# Nanobody substitutions against ribosomal protein bL25

Target, large ribosomal subunit protein bL25: MKFNAVVRTDLGKGASRRLRLTEKFPAIIYGGEAAPVAIELLHSDVINQMDKPEFYEGIILVIDGQEVAVKPQDIQRHVFKPKVEHMDFKRV

Starting nanobody, numbered sequentially along its chain: QVQLQESGGGLVQPGGSLRLSCAASGFKIEDRLLYWVRQAPEKGLEWVSTIDSERDKTYYKESVKGRFTVSRDNAKNTLYLQMNSLKPEDAAQYYCATPATGTGRILFGYRGQGTQVTVSS

Every structure and effect on binding here is a computed prediction, presumably a fair guess, and none is measured.

## Candidate 1

Problem: Gly104, in the binder's CDR3, only grazes target Val7. What does G104L do?

Solution: Predicted affinity rises, and this becomes the parent sequence. Leu104 nestles against target Val7, Val37, Ile63 and Gln66, probably covering a largely hydrophobic patch that glycine leaves bare.

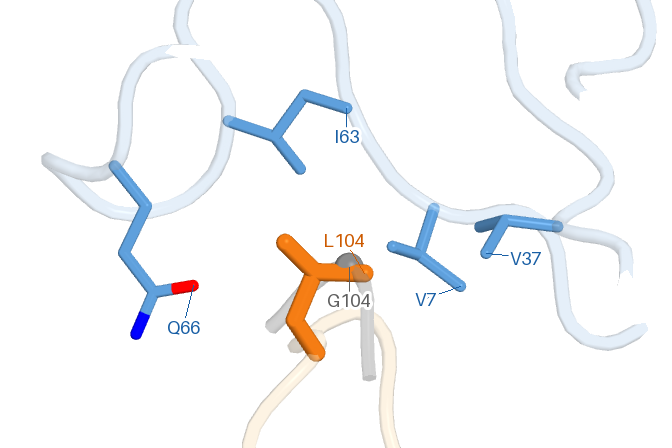
G104L beside target Val7, Val37, Ile63 and Gln66, with the old residue gray, the new one orange and the target blue. In every panel, a dashed line is a polar contact in that particular model; a bond that most other predictions lack is treated as absent in the text.

## Candidate 2

Problem: CDR3 Pro99 lies at the fringe of target Arg8 and Thr9. How does P99Q fare?

Solution: It ranks about the same, so the parent sequence stays. Gln99 hydrogen-bonds to the target backbone at Arg8 and Ala38, but binder Asp31 and Glu54 lose polar contacts, which may cancel the gain.

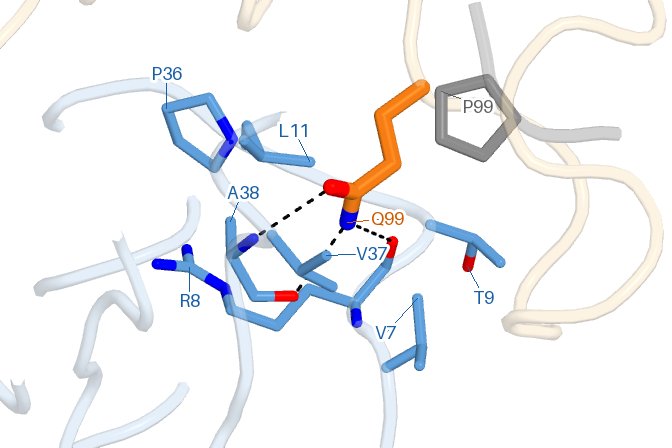
P99Q with target Val7, Arg8, Thr9 and Ala38.

## Candidate 3

Problem: CDR2 Asp52 brushes target Leu11 and Ile28, and CDR3 Thr101 skims target Val7 and Thr9. What follows from D52Y/T101E?

Solution: The pair ranks better and is carried forward. Tyr52 rests against target Leu11, Ile28 and His86, hydrogen-bonding to the histidine, while Glu101 stays peripheral. The aromatic ring plausibly suits these neighbors better than a carboxylate, though neither substitution is tested alone.

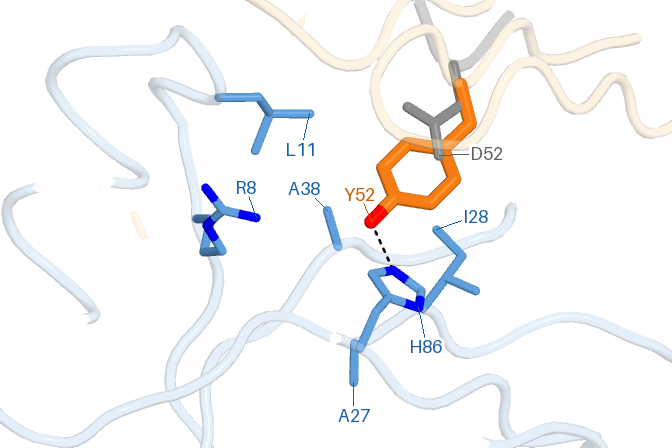
D52Y among target Leu11, Ile28 and His86.

## Candidate 4

Problem: In CDR3, Gly102 hardly meets target Val7, Thr9 and Asp64, while Leu104 covers the target's Val37 patch. Where does G102L/L104Y rank?

Solution: It ranks worse and is dropped. Leu102 reaches target Arg8 and Thr9, and Tyr104 trades target Val7 for Val68. These contacts do not explain the decline.

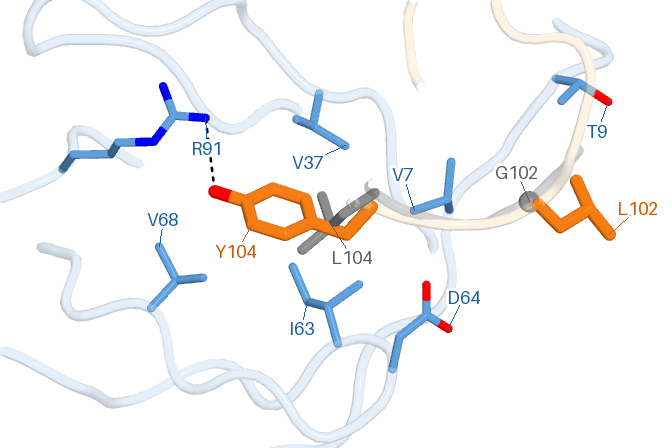
G102L/L104Y near target Val7, Thr9, Val37 and Val68.

## Candidate 5

Problem: CDR1 Tyr35 lies against target Ala35 and Pro36 and hydrogen-bonds to the proline's backbone. CDR2 Thr50 also touches that proline. What happens with Y35I/T50M?

Solution: Predicted affinity falls sharply, and the parent sequence stands. Met50 still meets target Pro36, but Ile35 has no lasting contact. Losing tyrosine's reach and hydroxyl is the likelier cause, although methionine may contribute.

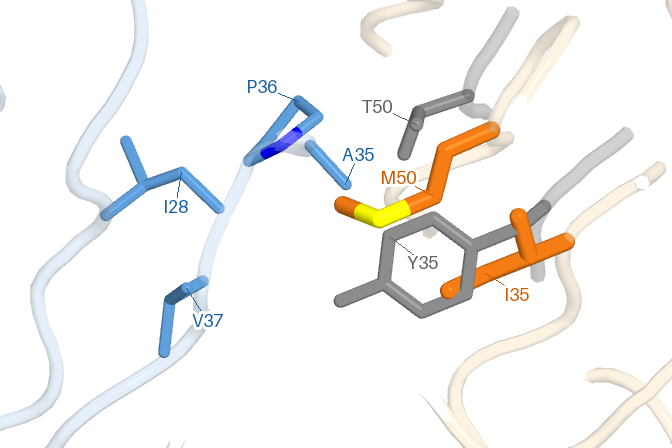
Y35I/T50M beside target Ala35 and Pro36.

## Candidate 6

Problem: In CDR2, Tyr52 contacts target Leu11, Ile28 and His86, and Lys57 just reaches target Asp88. What is the effect of Y52R/K57L?

Solution: The candidate ranks worse and is set aside. Arg52 forms a salt bridge with target Asp88 but gives up packing against Leu11 and His86, while Leu57 is disengaged. The new charge pair apparently cannot offset the combined losses.

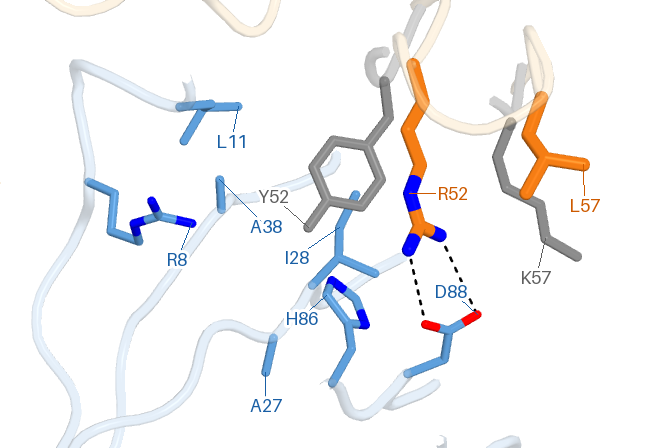
Y52R/K57L with target Leu11, Ile28, His86 and Asp88.

## Candidate 7

Problem: CDR2 Arg55 forms salt bridges with target Asp74 and Asp88 and leans on Gln76 and His86. CDR3 Pro99 grazes target Arg8 and Thr9. How does R55S/P99L compare?

Solution: It ranks far worse and is discarded. Ser55 has no stable partner, and Leu99 remains marginal. Removing a long, positive side chain from an acidic patch probably hurts, even though binder Lys57 now pairs with target Asp74.

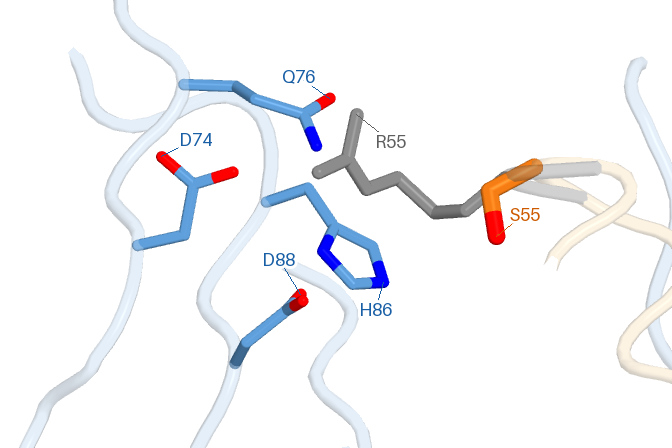
R55S facing target Asp74, Gln76, His86 and Asp88.

## Candidate 8

Problem: CDR2 Glu54 pairs with target Arg8, hydrogen-bonds to Ser16 and touches Pro26. CDR3 Ile106 has no regular target partner. What does E54Q/I106N bring?

Solution: Predicted affinity rises, so both substitutions join the parent sequence. Gln54 settles against target Leu11 and bonds to its backbone, while Asn106 stays off the interface. An amide can donate a hydrogen bond where glutamate cannot, which may help, but the two effects are not separated.

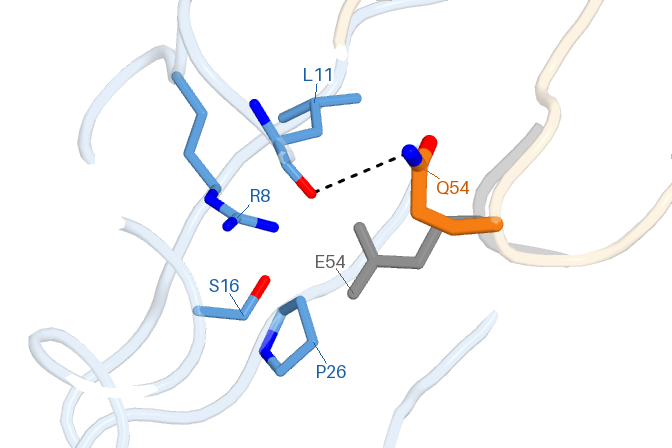
E54Q among target Arg8, Leu11, Ser16 and Pro26.

## Candidate 9

Problem: CDR3 Leu104 contacts target Val7, Val37, Ile63 and Gln66, and binder Arg105 skims that glutamine. Does L104I/R105H alter the ranking?

Solution: The ranking hardly moves, and the parent sequence remains. Ile104 exchanges target Val7 for Asp64, and His105 stays at the edge. Isoleucine seems to cover the patch about as well as leucine.

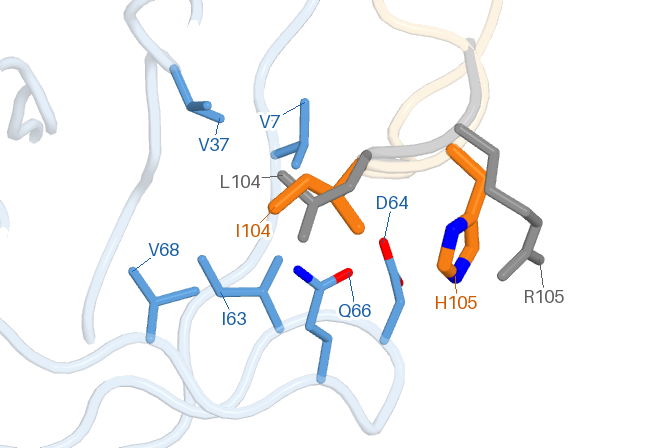
L104I/R105H beside target Val37, Ile63, Asp64 and Gln66.

## Candidate 10

Problem: With CDR3 Leu104 still on that patch, what does L104Y do alone?

Solution: Predicted affinity holds about level, and leucine is retained. Tyr104 loses target Val7 but reaches Val68 and hydrogen-bonds to Asp64 and Arg91. This tolerance points to G102L as the liability in candidate 4, although the parent sequence has since changed.

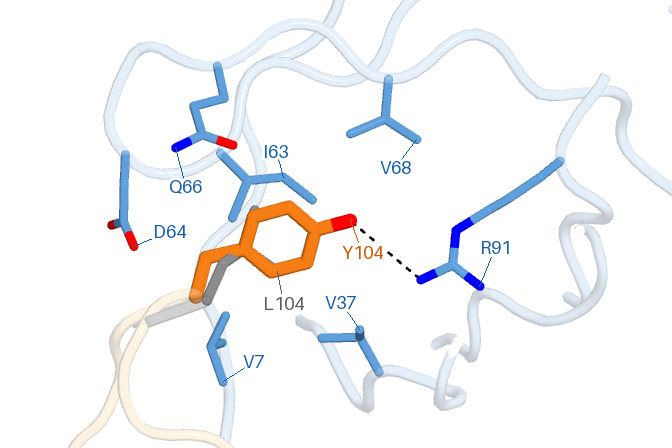
L104Y with target Val7, Val37, Asp64, Val68 and Arg91.

## Candidate 11

Problem: CDR1 Leu33 sits on target Ile28, Val37 and Ala38, while CDR3 Ala100 brushes target Thr9. What comes of L33A/A100H?

Solution: The pair ranks worse and is not kept. Ala33 only grazes target Leu11, His100 finds no steady partner, and binder Gln54 shifts off target Leu11. Alanine is probably too short to cover the target's hydrophobic strand surface.

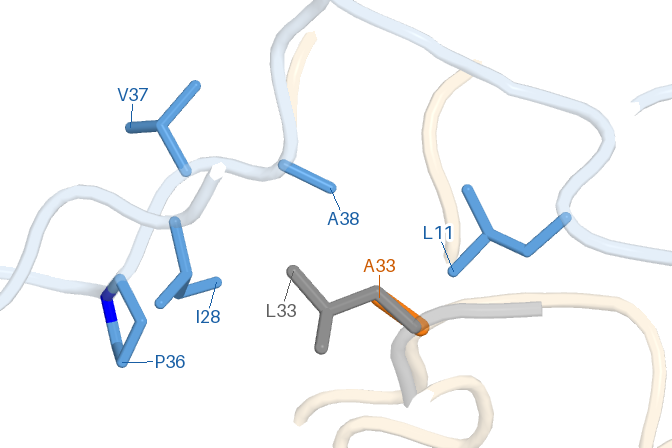
L33A near target Leu11, Ile28, Val37 and Ala38.

## Candidate 12

Problem: CDR3 Glu101 and Gly102 both lightly touch target Val7 and Thr9. How does E101S/G102A perform?

Solution: There is little change in predicted affinity, so the parent sequence continues. Both new residues remain on the rim, where small side chains seem to be tolerated.

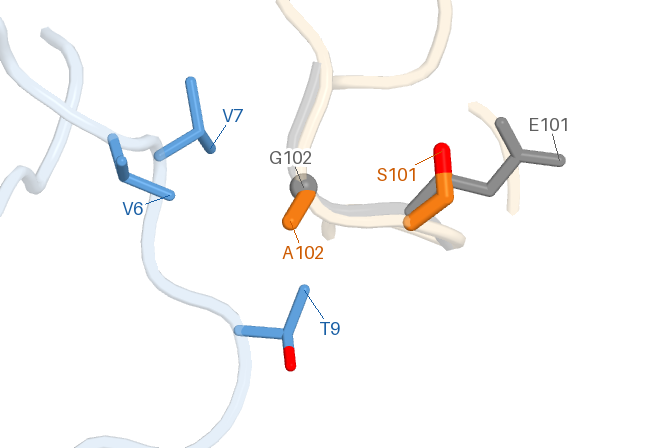
E101S/G102A beside target Val6, Val7 and Thr9.

## Candidate 13

Problem: CDR1 Arg32 rests on target Thr9, and CDR2 Tyr59 on target Tyr30 and Pro36. What results from R32L/Y59V?

Solution: Predicted affinity falls steeply, and the candidate is dropped. Val59 keeps target Pro36 but loses Tyr30, Leu32 makes only glancing contacts, and binder Leu33 and Gln54 lose contacts too. The missing ring may unsettle the wider interface, though R32L could share the blame.

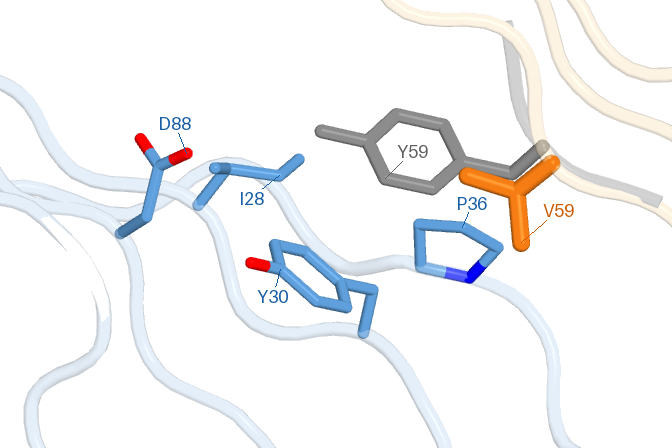
Y59V with target Ile28, Tyr30 and Pro36.

## Candidate 14

Problem: CDR1 Asp31 shares a backbone hydrogen bond with target Leu11 and touches Gly12, while binder Arg32 lies along target Thr9. Where does D31L/R32T land?

Solution: It ranks worse than the parent sequence, which stays. Leu31 preserves both contacts, and Thr32 replaces packing with a hydrogen bond to the backbone of target Thr9. The contacts offer no clear reason for the loss.

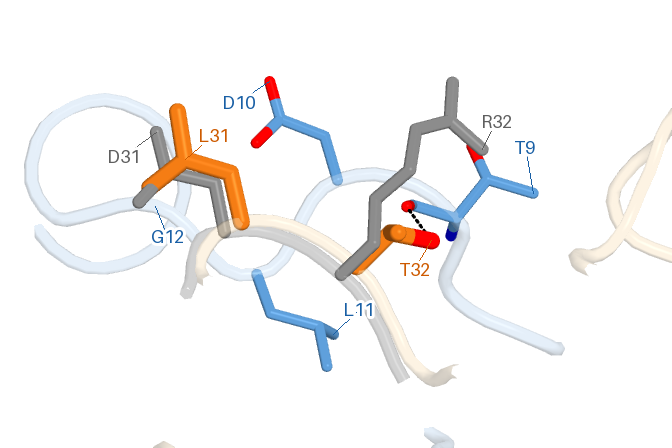
D31L/R32T along target Thr9, Asp10, Leu11 and Gly12.

## Candidate 15

Problem: CDR3 Arg105 makes faint contact with target Gln66. What does R105G change?

Solution: The candidate ranks about level and is not adopted. Gly105 has no persistent contact, suggesting that the arginine adds little.

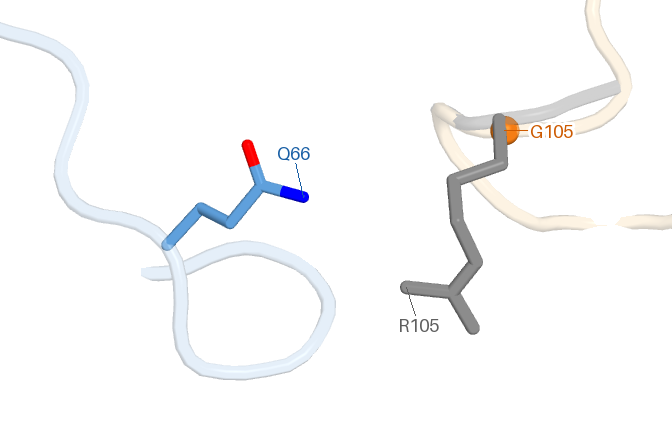
R105G near target Gln66.

## Candidate 16

Problem: In CDR3, Ala100 skims target Thr9 and Phe108 presses on target Ala35. How does A100S/F108V turn out?

Solution: Predicted affinity is essentially unchanged, and the parent sequence is kept. Ser100 behaves like alanine, while Val108 loses touch with the target, so the phenylalanine contact appears dispensable.

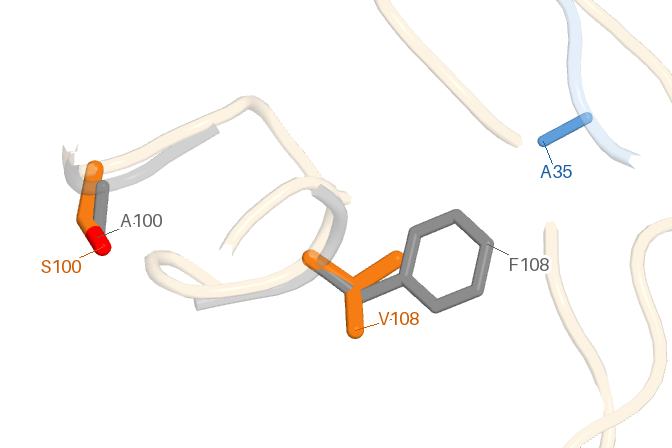
A100S/F108V with target Ala35.

## Candidate 17

Problem: CDR2 Tyr52 spans target Leu11, Ile28 and His86, and binder Gln54 bonds to that leucine's backbone. What happens when Y52D/Q54E restores the starting residues?

Solution: The reversion ranks worse and is rejected. Asp52 scarcely reaches target Leu11 and Ile28, and Glu54 returns to its salt bridge with target Arg8. With Glu101 and Asn106 still in the binder, this supports a benefit from the CDR2 pair, without dividing it between them.

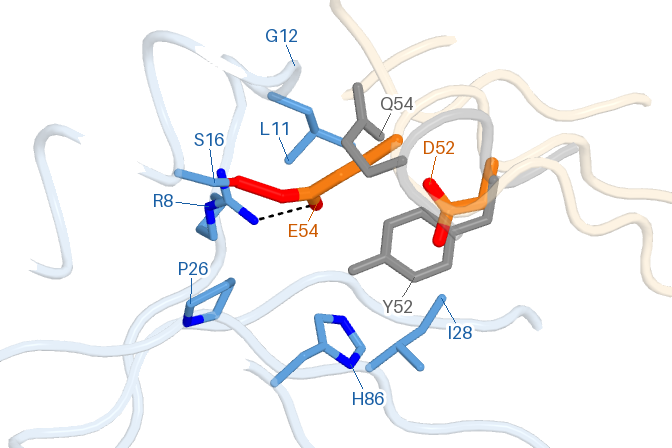
Y52D/Q54E among target Arg8, Leu11, Ile28 and His86.

## The resulting design and the target's preferences

The best design is candidate 8, which carries D52Y/E54Q/T101E/G104L/I106N and ranks far better than the start, with a confidently predicted interface.

Its sequence: QVQLQESGGGLVQPGGSLRLSCAASGFKIEDRLLYWVRQAPEKGLEWVSTIYSQRDKTYYKESVKGRFTVSRDNAKNTLYLQMNSLKPEDAAQYYCATPAEGTLRNLFGYRGQGTQVTVSS

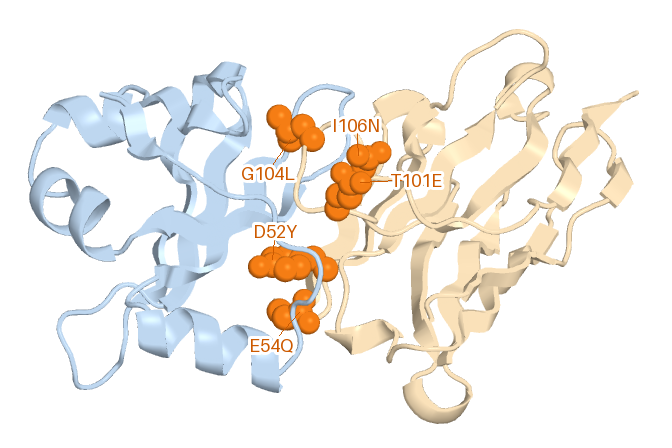
The whole final complex, with the target pale blue, the binder pale orange and side chains that differ from the start as orange spheres.

The predictions favor a binder that covers the target's exposed hydrophobic surfaces. The clearest case is binder position 104, where leucine outranks glycine against target Val37 and Ile63, and isoleucine or tyrosine does about as well. Paired substitutions suggest keeping binder Leu33 over target Ile28 and Ala38, along with three binder tyrosines: Tyr35 at target Pro36, Tyr52 at target Leu11 and His86, and Tyr59 at target Tyr30.

Among polar residues, they favor binder Arg55 near target Asp74, Gln76, His86 and Asp88, although its salt bridges are not seen in every model. They also lean toward a neutral amide at binder position 54 and toward keeping Asp31 and Arg32 beside the target loop around Thr9.

Binder positions 101, 105 and 108 look permissive. The changes to avoid are shortening the central aromatic and aliphatic side chains, removing Arg55 and, probably, placing a bulky residue at binder position 102. An added hydrogen bond or salt bridge does not reliably raise predicted affinity when other contacts are lost in exchange.